Q: The target is a GYD domain-containing protein from Chloroflexota: MARYLATIEGTTEAFRGFIQNPENRQTANQPLFNSLGFDIEHYWFGVGETNIYLVFTTADDDADTQALVMAVCASGIVHSMKVSRIMTAEEGVVAMKRAAAIVYSAPGNS

The starting nanobody, numbered sequentially rather than by an antibody scheme, is: QVQLVESGGALVQPGGSLRLSCAASGFTLAVFDMRWYRQAPGKEREWVAAIYVFFGLTTYEDSVKGRFTISRDDARNTVYLQMNSLKPEDTAVYYCAAIPLGSRVDDDDEDGNAHWGQGTQVTVSS

Predicted starting complex, target first:
Amino acid sequence: MARYLATIEGTTEAFRGFIQNPENRQTANQPLFNSLGFDIEHYWFGVGETNIYLVFTTADDDADTQALVMAVCASGIVHSMKVSRIMTAEEGVVAMKRAAAIVYSAPGNS
Amino acid sequence: QVQLVESGGALVQPGGSLRLSCAASGFTLAVFDMRWYRQAPGKEREWVAAIYVFFGLTTYEDSVKGRFTISRDDARNTVYLQMNSLKPEDTAVYYCAAIPLGSRVDDDDEDGNAHWGQGTQVTVSS
């Protein structure tokens, strides 16, 4: 299961839409994300800024995530959408244990 | 199979109101941007209003701004066009269209990516 953090800067028009029709945007967008094979875990508004932060998951690979980014950007309703793959703190422990096992060769140390 | 069915078109007097409905079957509106178009006799089809799925943004052609309101009800799988202060110039067949997210659709859908309804007649006359 892959997890992503999307940082989205909406257009002026997007914010007008939010004001015109206030609703929970996580609930409103969940059917779209589910139909594409994604699940929204968190939907946050940056306080004092225009960014929106989404955390979502998928079982599938990076191509599905890139396709989502391309489709959303092509619609013209976002100024930018940046997506980073992330892991939980628990998944980070697995990475730490594997890092401890990494061996590299340095001069005089092999 | 994908189907869109418009309803609510009627004969009304100038200054009247109508609410058009566009019900989808065979698919969910959750993945589509939705638009209303209209076509008057002898004229080309023109865009009227759009509602975008991602942010819920609505946009309108200048001549209908402030008079028409597009909305969607995902639980009923239906899009609406509320038309107030109707004028004789609003007389047309009204069509809804479902536009796949990320599709580039010009005013007349030359690429054929949209799903169209059959239309509903609106007539504004005394």
């Amino acid at each position: 299961m892959a997890r992503y953090l999307a940082t989205i800067e909406g257009t002026t028009e997007a914010f007008r839409g939010f004001i015109q029709n206030p609703e929970n945007r996580q609930t409103a967008n969940q059917p779209l994300f589910n139909s594409l094979g994604f699940d929204i875990e968190h939907y946050w508004f940056g306080v004092g800024e225009t960014n929106i932060y989404l955390v979502f998951t998928t079982a599938d690979d990076d191509a599905d995530t890139q396709a989502l980014v391309m489709a959303v950007c092509a619609s013209g309703i976002v100024h930018s959408m940046k997506v980073s793959r992330i892991m939980t703190a628990e998944e980070g422990v697995v990475a730490m244990k594997r890092a401890a096992a990494i061996v590299y060769s340095a001069p005089g140390n092999s | 199979q994908v189907q869109l069915v418009e309803s609510g078109g009627a004969l009304v007097q100038p200054g009247g109101s109508l609410r058009l409905s566009c019900a989808a079957s065979g698919f969910t509106l959750a993945v589509f941007d939705m638009r209303w178009y209209r076509q008057a006799p002898g004229k080309e089809r023109e865009w009227v209003a759009a509602i975008y799925v991602f942010f819920g943004l609505t946009t309108y052609e200048d001549s209908v701004k402030g008079r028409f309101t597009i909305s969607r009800d995902d639980a009923r799988n239906t899009v609406y066009l509320q038309m107030n202060s109707l004028k004789p110039e609003d007389t047309a067949v009204y069509y809804c269209a479902a536009i796949p997210l990320g599709s580039r659709v010009d005013d007349d859908d030359e690429d054929g990516n949209a799903h169209w309804g059959q239309g509903t007649q609106v007539t504004v006359s005394s």

A: Every structure and binding outcome here is a prediction, with no measurement behind it.

Q: In the binder's CDR2 loop, Val53 hydrogen-bonds through its backbone to target Arg25, and Thr58 bonds to target Gln20. Is binding better after p.Val53Pro/p.Thr58Met, or not?

A: Not. It's predicted to be worse, and no reliable pose emerges. Proline may distort the loop, and methionine lacks threonine's hydroxyl, but their effects can't be separated.

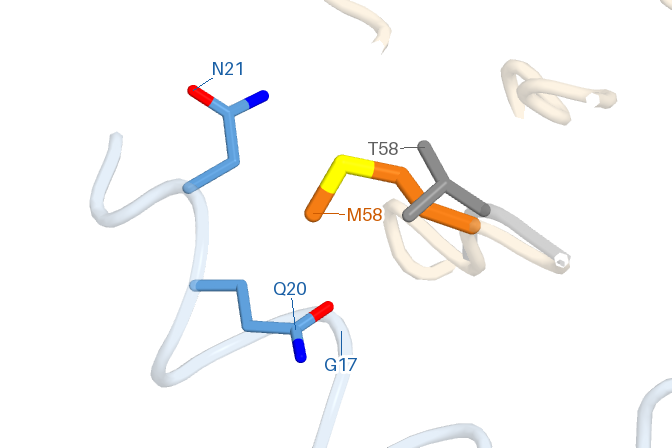
The p.Thr58Met site, with the old side chain gray, the new one orange, and target Gly17, Gln20 and Asn21 blue. Dashes in these pictures mark polar contacts in a single prediction; a bond that most other predictions lack is treated as absent in the text.

Q: Binder Val105, in CDR3, has no lasting target contact. Can you tell me whether p.Val105Tyr damages the interface?

A: No, it likely benefits binding, and this candidate becomes the parent sequence. Tyr105 hydrogen-bonds to target Glu13, rests against Glu13, Gly76 and Ile77, and pairs backbones with Ser75. The larger, hydroxyl-tipped ring plausibly reaches surface that valine cannot. CDR2 adjusts too, gaining contacts with target Gly17, Gln20 and Asn21, while binder Tyr52 and Phe54 leave target Ile77.

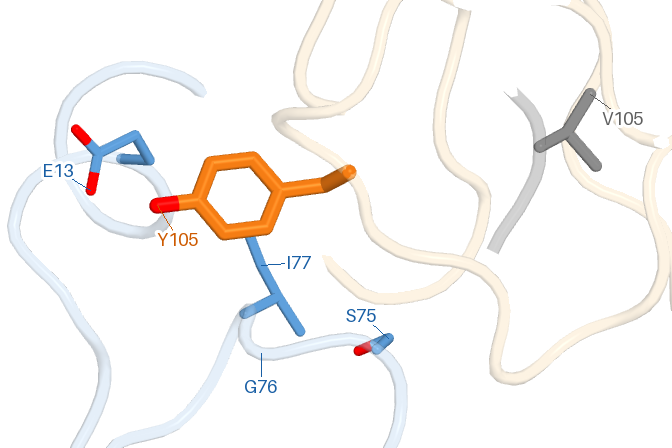
The p.Val105Tyr site by target Glu13, Ser75, Gly76 and Ile77, with the old binder laid onto the new pose.

Q: Binder Gly56 makes a backbone hydrogen bond to target Asn21, and Leu101 leans on target Ala71. Is p.Gly56Ser/p.Leu101Asn expected to increase affinity?

A: No; a large decrease is expected, with no dependable placement of the binder. The loop may need glycine's flexibility, or polar asparagine may suit the nonpolar contact poorly.

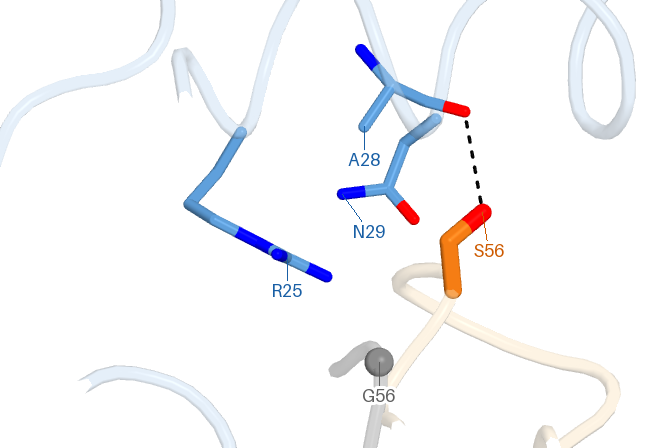
The p.Gly56Ser mutation near target Arg25, Ala28 and Asn29.

Q: Binder Phe54 touches target Ile8, Phe33 and Val72, its backbone bonding to Arg25 and Asn29. Binder Phe55 meets target Ala14, Phe18, Ile52, Ile77 and Val78. Is p.Phe54Thr/p.Phe55Trp harmful or helpful?

A: Very harmful, by prediction, and the pose is uncertain. Threonine may underfill one hydrophobic site while tryptophan crowds the other.

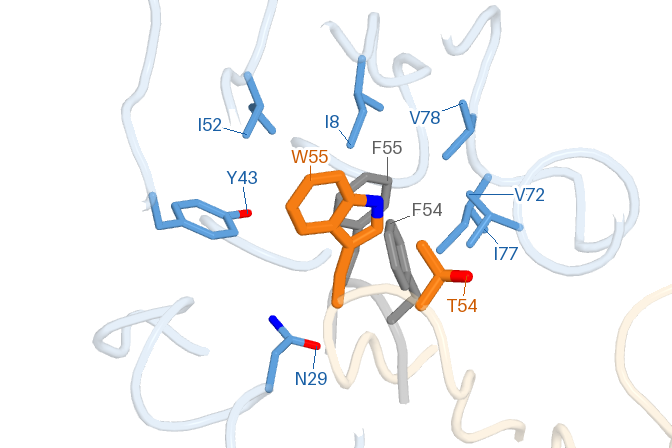
The p.Phe54Thr/p.Phe55Trp pair among target Ile8, Ile52, Val72, Ile77 and Val78.

Q: Binder Gly102 only grazes target Ala71, Ala74 and Ser75. Does p.Gly102Asn weaken or strengthen the association?

A: It's predicted to do neither, so the parent sequence stays. Asn102 settles against target Ala71, suggesting room for a side chain but little reward for this one.

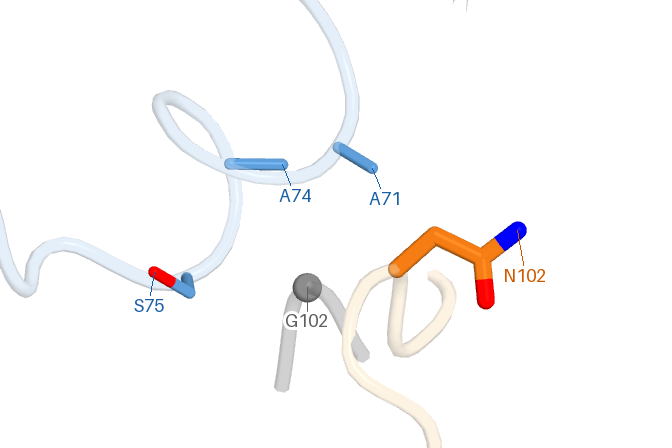
The p.Gly102Asn mutation beside target Ala71, Ala74 and Ser75.

Q: Binder Arg104 brushes target Ala74, Ser75 and Gly76. What's the likely effect of p.Arg104Gly?

A: Likely a loss in binding. Gly104 still skims target Ala74 and Ser75, but binder Tyr105 loses its hydrogen bond and packing with target Glu13. Glycine may loosen the loop that positions the tyrosine.

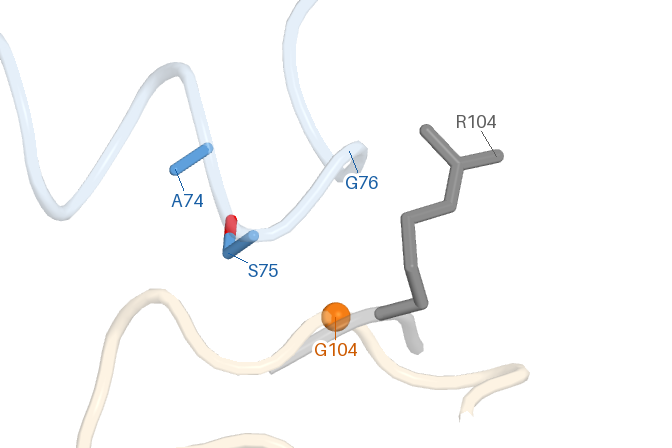
Target Ala74, Ser75 and Gly76 near the binder's p.Arg104Gly.

Q: Binder Phe55 sits among hydrophobic target residues, including Phe18, Ile52 and Ile77. Is binding better after p.Phe55Glu, or not?

A: Not. It's computed to be far worse, with no convincing bound arrangement. This lone mutation suggests that the pocket needs nonpolar bulk, since burying a carboxylate away from water is costly.

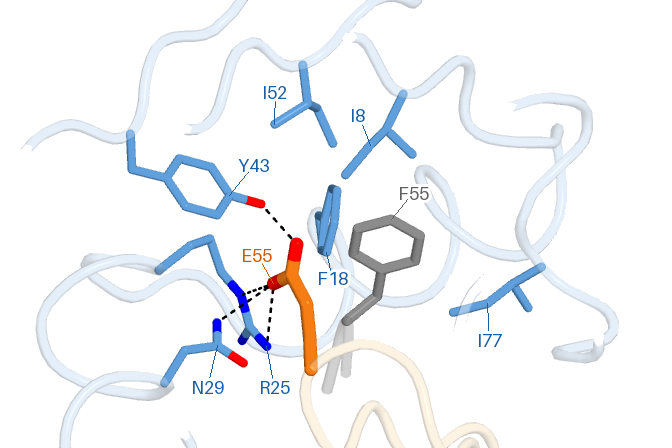
The p.Phe55Glu mutation amid target Phe18, Arg25, Ile52 and Ile77.

Q: Binder Phe54 lies against target Ile8, Phe33 and Val72, while Thr58 bonds to target Gln20 through backbone and side chain. Would p.Phe54His/p.Thr58Tyr damage the interface?

A: Yes, binding likely suffers badly, and no pose can be trusted. Histidine may be too polar for the pocket, or tyrosine too long to replace threonine's hydrogen bond.

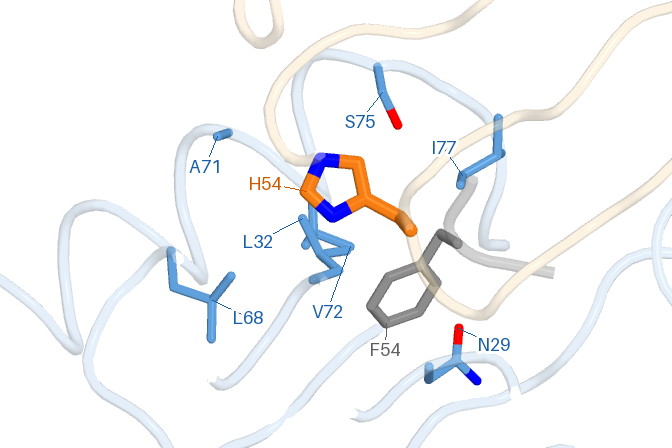
The p.Phe54His mutation with target Asn29, Leu32, Val72 and Ile77.

Q: Binder Phe54 occupies that pocket, and Tyr105 covers target Glu13, Gly76 and Ile77. Is p.Phe54Trp/p.Tyr105Ala expected to increase affinity?

A: No; a steep decrease is expected, and the contacts are unresolved. Alanine removes a ring that helped earlier, and tryptophan may be oversized, though neither is isolated here.

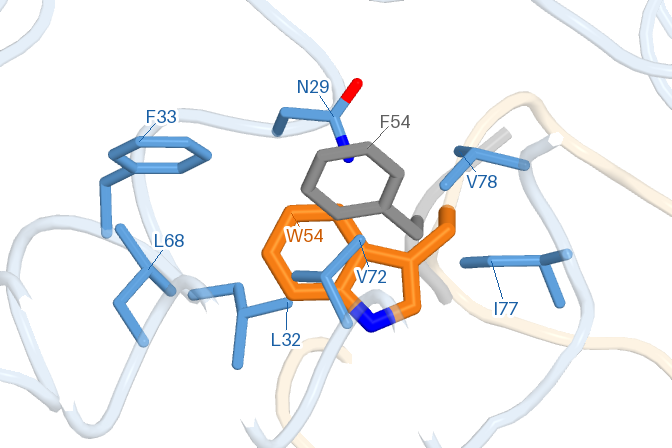
Target Leu32, Phe33, Val72 and Ile77 around the binder's p.Phe54Trp.

Q: With binder Phe54 against target Phe33 and its neighbours, and the binder's Gly56 backbone bonded to target Asn21, is p.Phe54Tyr/p.Gly56His harmful or helpful?

A: Strongly harmful, the prediction says, leaving no credible pose. A buried hydroxyl could be responsible, as could a bulky side chain in glycine's place.

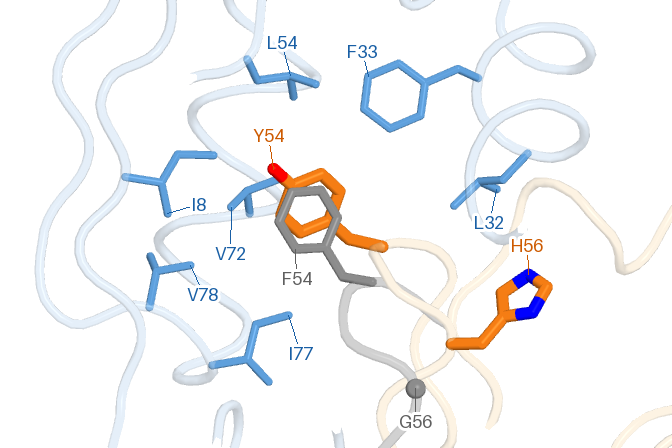
The p.Phe54Tyr/p.Gly56His pair with target Ile8, Leu32, Phe33 and Val72.

Q: Binder Ser103 makes only glancing contact with target Ser75. Does p.Ser103Arg weaken or strengthen the association?

A: It weakens the modelled association. Arg103 has the same marginal contact, so the contacts don't explain the loss.

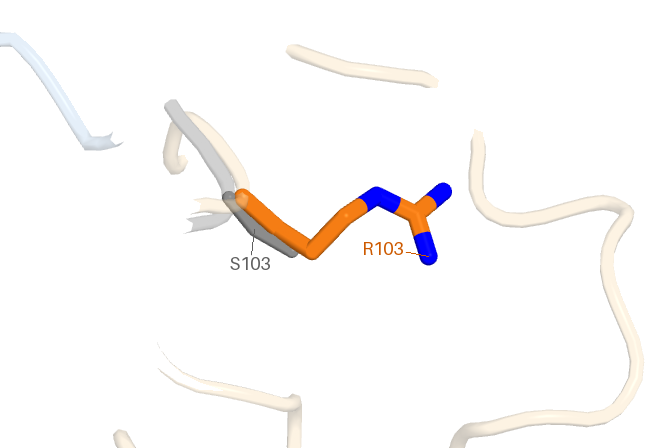
The p.Ser103Arg mutation, with no target residue close enough to draw.

Q: Binder Phe54 contacts target Ile8, Phe33 and Val72, whereas Gly102 hardly reaches target Ala71, Ala74 and Ser75. What's the likely effect of p.Phe54Val/p.Gly102Met?

A: Likely a large loss in binding, with the binder's position left unclear. Valine may be too short for the pocket, and methionine may crowd CDR3.

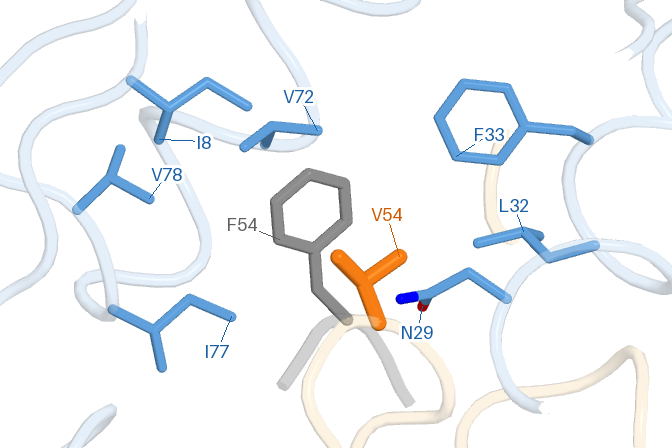
The p.Phe54Val mutation facing target Ile8, Leu32, Phe33 and Val72.

Q: Binder Phe54 has those same partners, and Tyr105 hydrogen-bonds to target Glu13 and Ser75. Is binding better after p.Phe54Leu/p.Tyr105His, or not?

A: Not. It's predicted to be worse. Binder Leu54 keeps the backbone bonds to target Arg25 and Asn29 and touches Val72 and Ile77, but binder His105 has no stable contact. Losing the tyrosine's interactions seems the likelier cause.

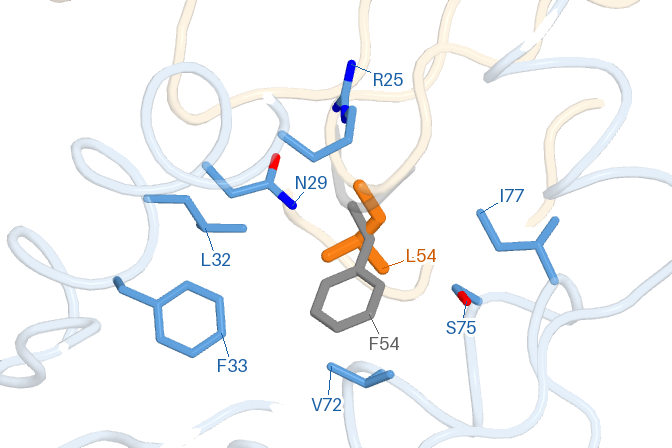
The p.Phe54Leu mutation by target Arg25, Asn29, Val72 and Ile77.

Q: Binder Asp33, in CDR1, has no persistent target contact, while Phe54 meets target Ile8, Phe33 and Val72. Can you say whether p.Asp33Asn/p.Phe54Leu damages the interface?

A: No, it likely benefits binding, and both mutations enter the parent sequence. Asn33 still makes no steady contact. Leu54 retains the backbone bonds and nestles against target Leu32 and Val72. Binder Phe55 gains a backbone bond with target Phe18, while Leu101 loses its packing on target Ala71. Leucine may let CDR2 settle better, or removing a charge may help indirectly; the credit can't be assigned.

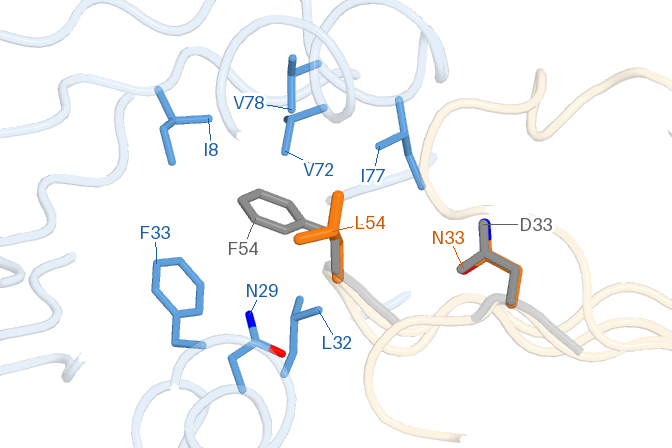
The p.Asp33Asn/p.Phe54Leu pair with target Asn29, Leu32, Phe33 and Val72.

Q: Binder Ser103 skims target Ser75, and Tyr105 engages target Glu13, Ser75, Gly76 and Ile77. Is p.Ser103Asp/p.Tyr105His expected to increase affinity?

A: No; a large decrease is expected. Neither new residue holds a contact, although binder Leu54 picks up target Ile77. Histidine again seems unable to stand in for tyrosine, and aspartate's charge may add a penalty.

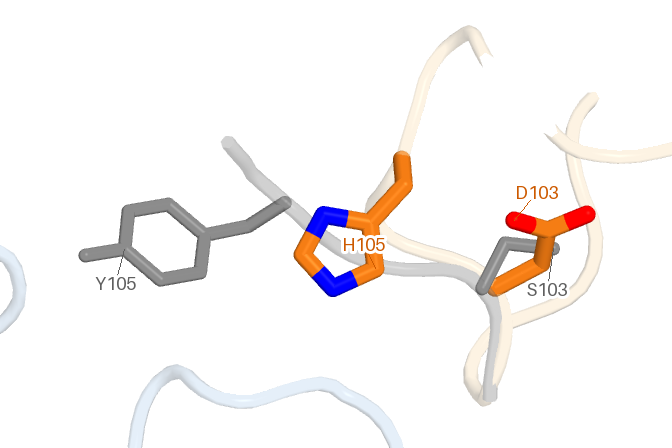
The p.Ser103Asp/p.Tyr105His pair, with the old binder laid onto the new pose and no target residue near enough to draw.

Q: Binder Leu101 now just brushes target Leu32, Ala71, Val72 and Ser75, and Gly102 pairs backbones with target Ser75. Is p.Leu101Phe/p.Gly102Asn harmful or helpful?

A: Helpful, by prediction, and this candidate becomes the parent sequence. Phe101 presses against target Leu32, Leu36, Ala71 and Val72, and Asn102 against target Ala71. Binder Leu54 trades target Leu32 for Ile77, and Phe55 loses its backbone bond to target Phe18. Since p.Gly102Asn alone looks neutral in an earlier parent sequence, the ring filling a hydrophobic patch is the likelier contributor.

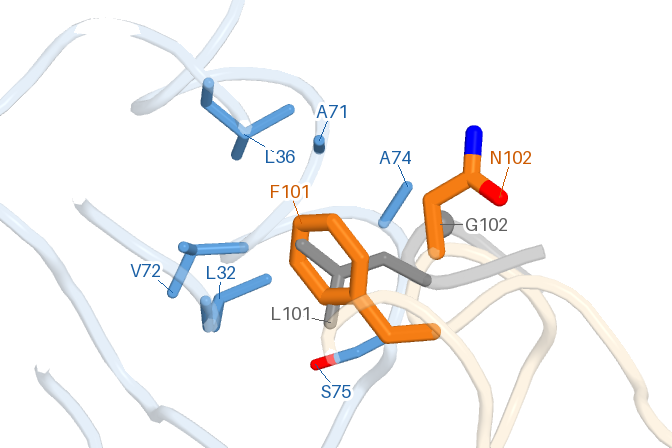
The p.Leu101Phe/p.Gly102Asn pair beside target Leu32, Leu36, Ala71 and Val72.

Q: With binder Phe101 spanning that patch, does p.Phe101Val weaken or strengthen the association?

A: It greatly weakens the predicted association. Val101 reaches only target Leu32. Binder Val31 also loses target Leu36, and the binder's framework Asp74 loses target Pro31. The patch apparently needs size as well as hydrophobicity.

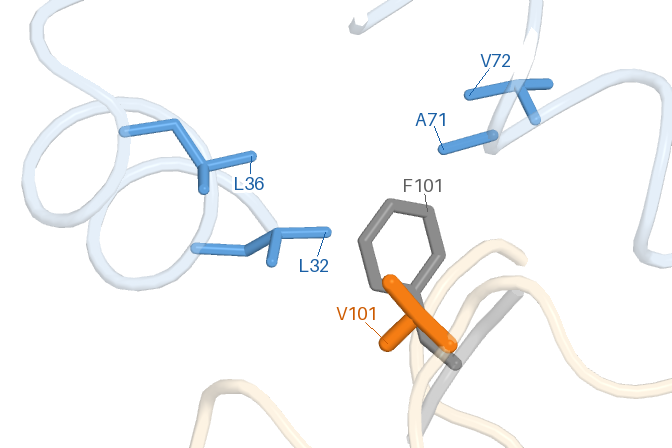
Target Leu32, Leu36, Ala71 and Val72 around the binder's p.Phe101Val.

Q: Binder Thr58 holds target Gln20 through backbone and side-chain hydrogen bonds. What's the likely effect of p.Thr58Asn?

A: Likely a loss in binding. Asn58 keeps the backbone bond, but its side chain bonds to target Asn21 instead. Binder Val31 and Asp74 again lose target Leu36 and Pro31, so switching partners may shift how the binder sits.

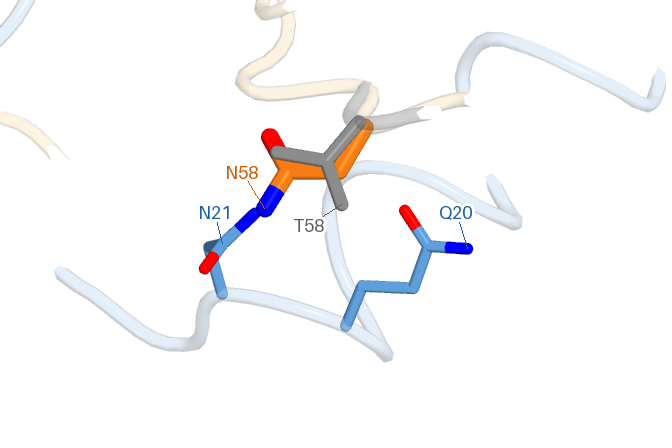
The p.Thr58Asn mutation next to target Gln20 and Asn21.

Q: Binder Phe55 rests on target Ala14, Phe18, Ile77 and Val78, and Thr58 bonds to target Gln20. Is binding better after p.Phe55Gln/p.Thr58Pro, or not?

A: Not. It's predicted to be far worse, without a reliable pose. Glutamine probably suits the nonpolar pocket poorly, and proline has neither a hydroxyl nor a backbone NH; either could matter.

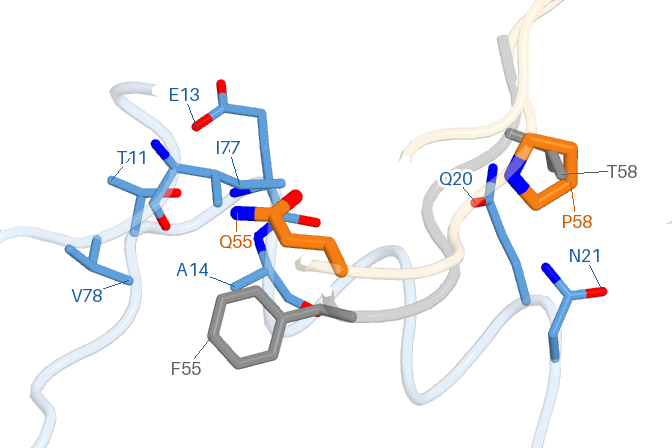
The p.Phe55Gln/p.Thr58Pro candidate laid onto the earlier pose, near target Ala14, Gln20, Ile77 and Val78.

Q: Which candidate is best overall?

A: The one carrying p.Asp33Asn/p.Phe54Leu/p.Leu101Phe/p.Gly102Asn/p.Val105Tyr. It is predicted to bind far better than the start, with a confidently modelled interface: QVQLVESGGALVQPGGSLRLSCAASGFTLAVFNMRWYRQAPGKEREWVAAIYVLFGLTTYEDSVKGRFTISRDDARNTVYLQMNSLKPEDTAVYYCAAIPFNSRYDDDDEDGNAHWGQGTQVTVSS

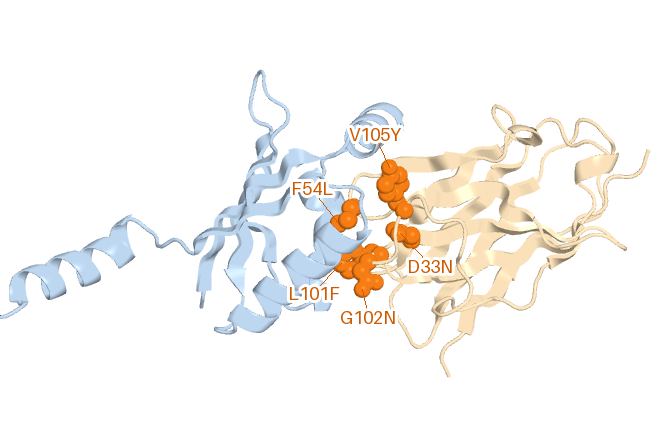
The whole final complex, with the target pale blue, the binder pale orange, and side chains that differ from the start as orange spheres.

Q: What does this target want from a binder?

A: The predictions favor well-fitted hydrophobic side chains: binder Leu54 against target Val72 and Ile77, Phe55 against target Ala14, Phe18, Ile77 and Val78, and Phe101 across target Leu32, Leu36, Ala71 and Val72. They also favor binder Tyr105 over target Glu13, Gly76 and Ile77, Thr58 bonded to target Gln20, and a CDR2 backbone able to bond with target Asn21, Arg25 and Asn29.

In the binder, they disfavor a negative charge at 55, a small side chain at 101, asparagine at 58, arginine at 103 and glycine at 104. Less certainly, because these come only in pairs, they argue against polar, short or oversized residues at 54, proline in CDR2, and replacing Gly56 or Tyr105.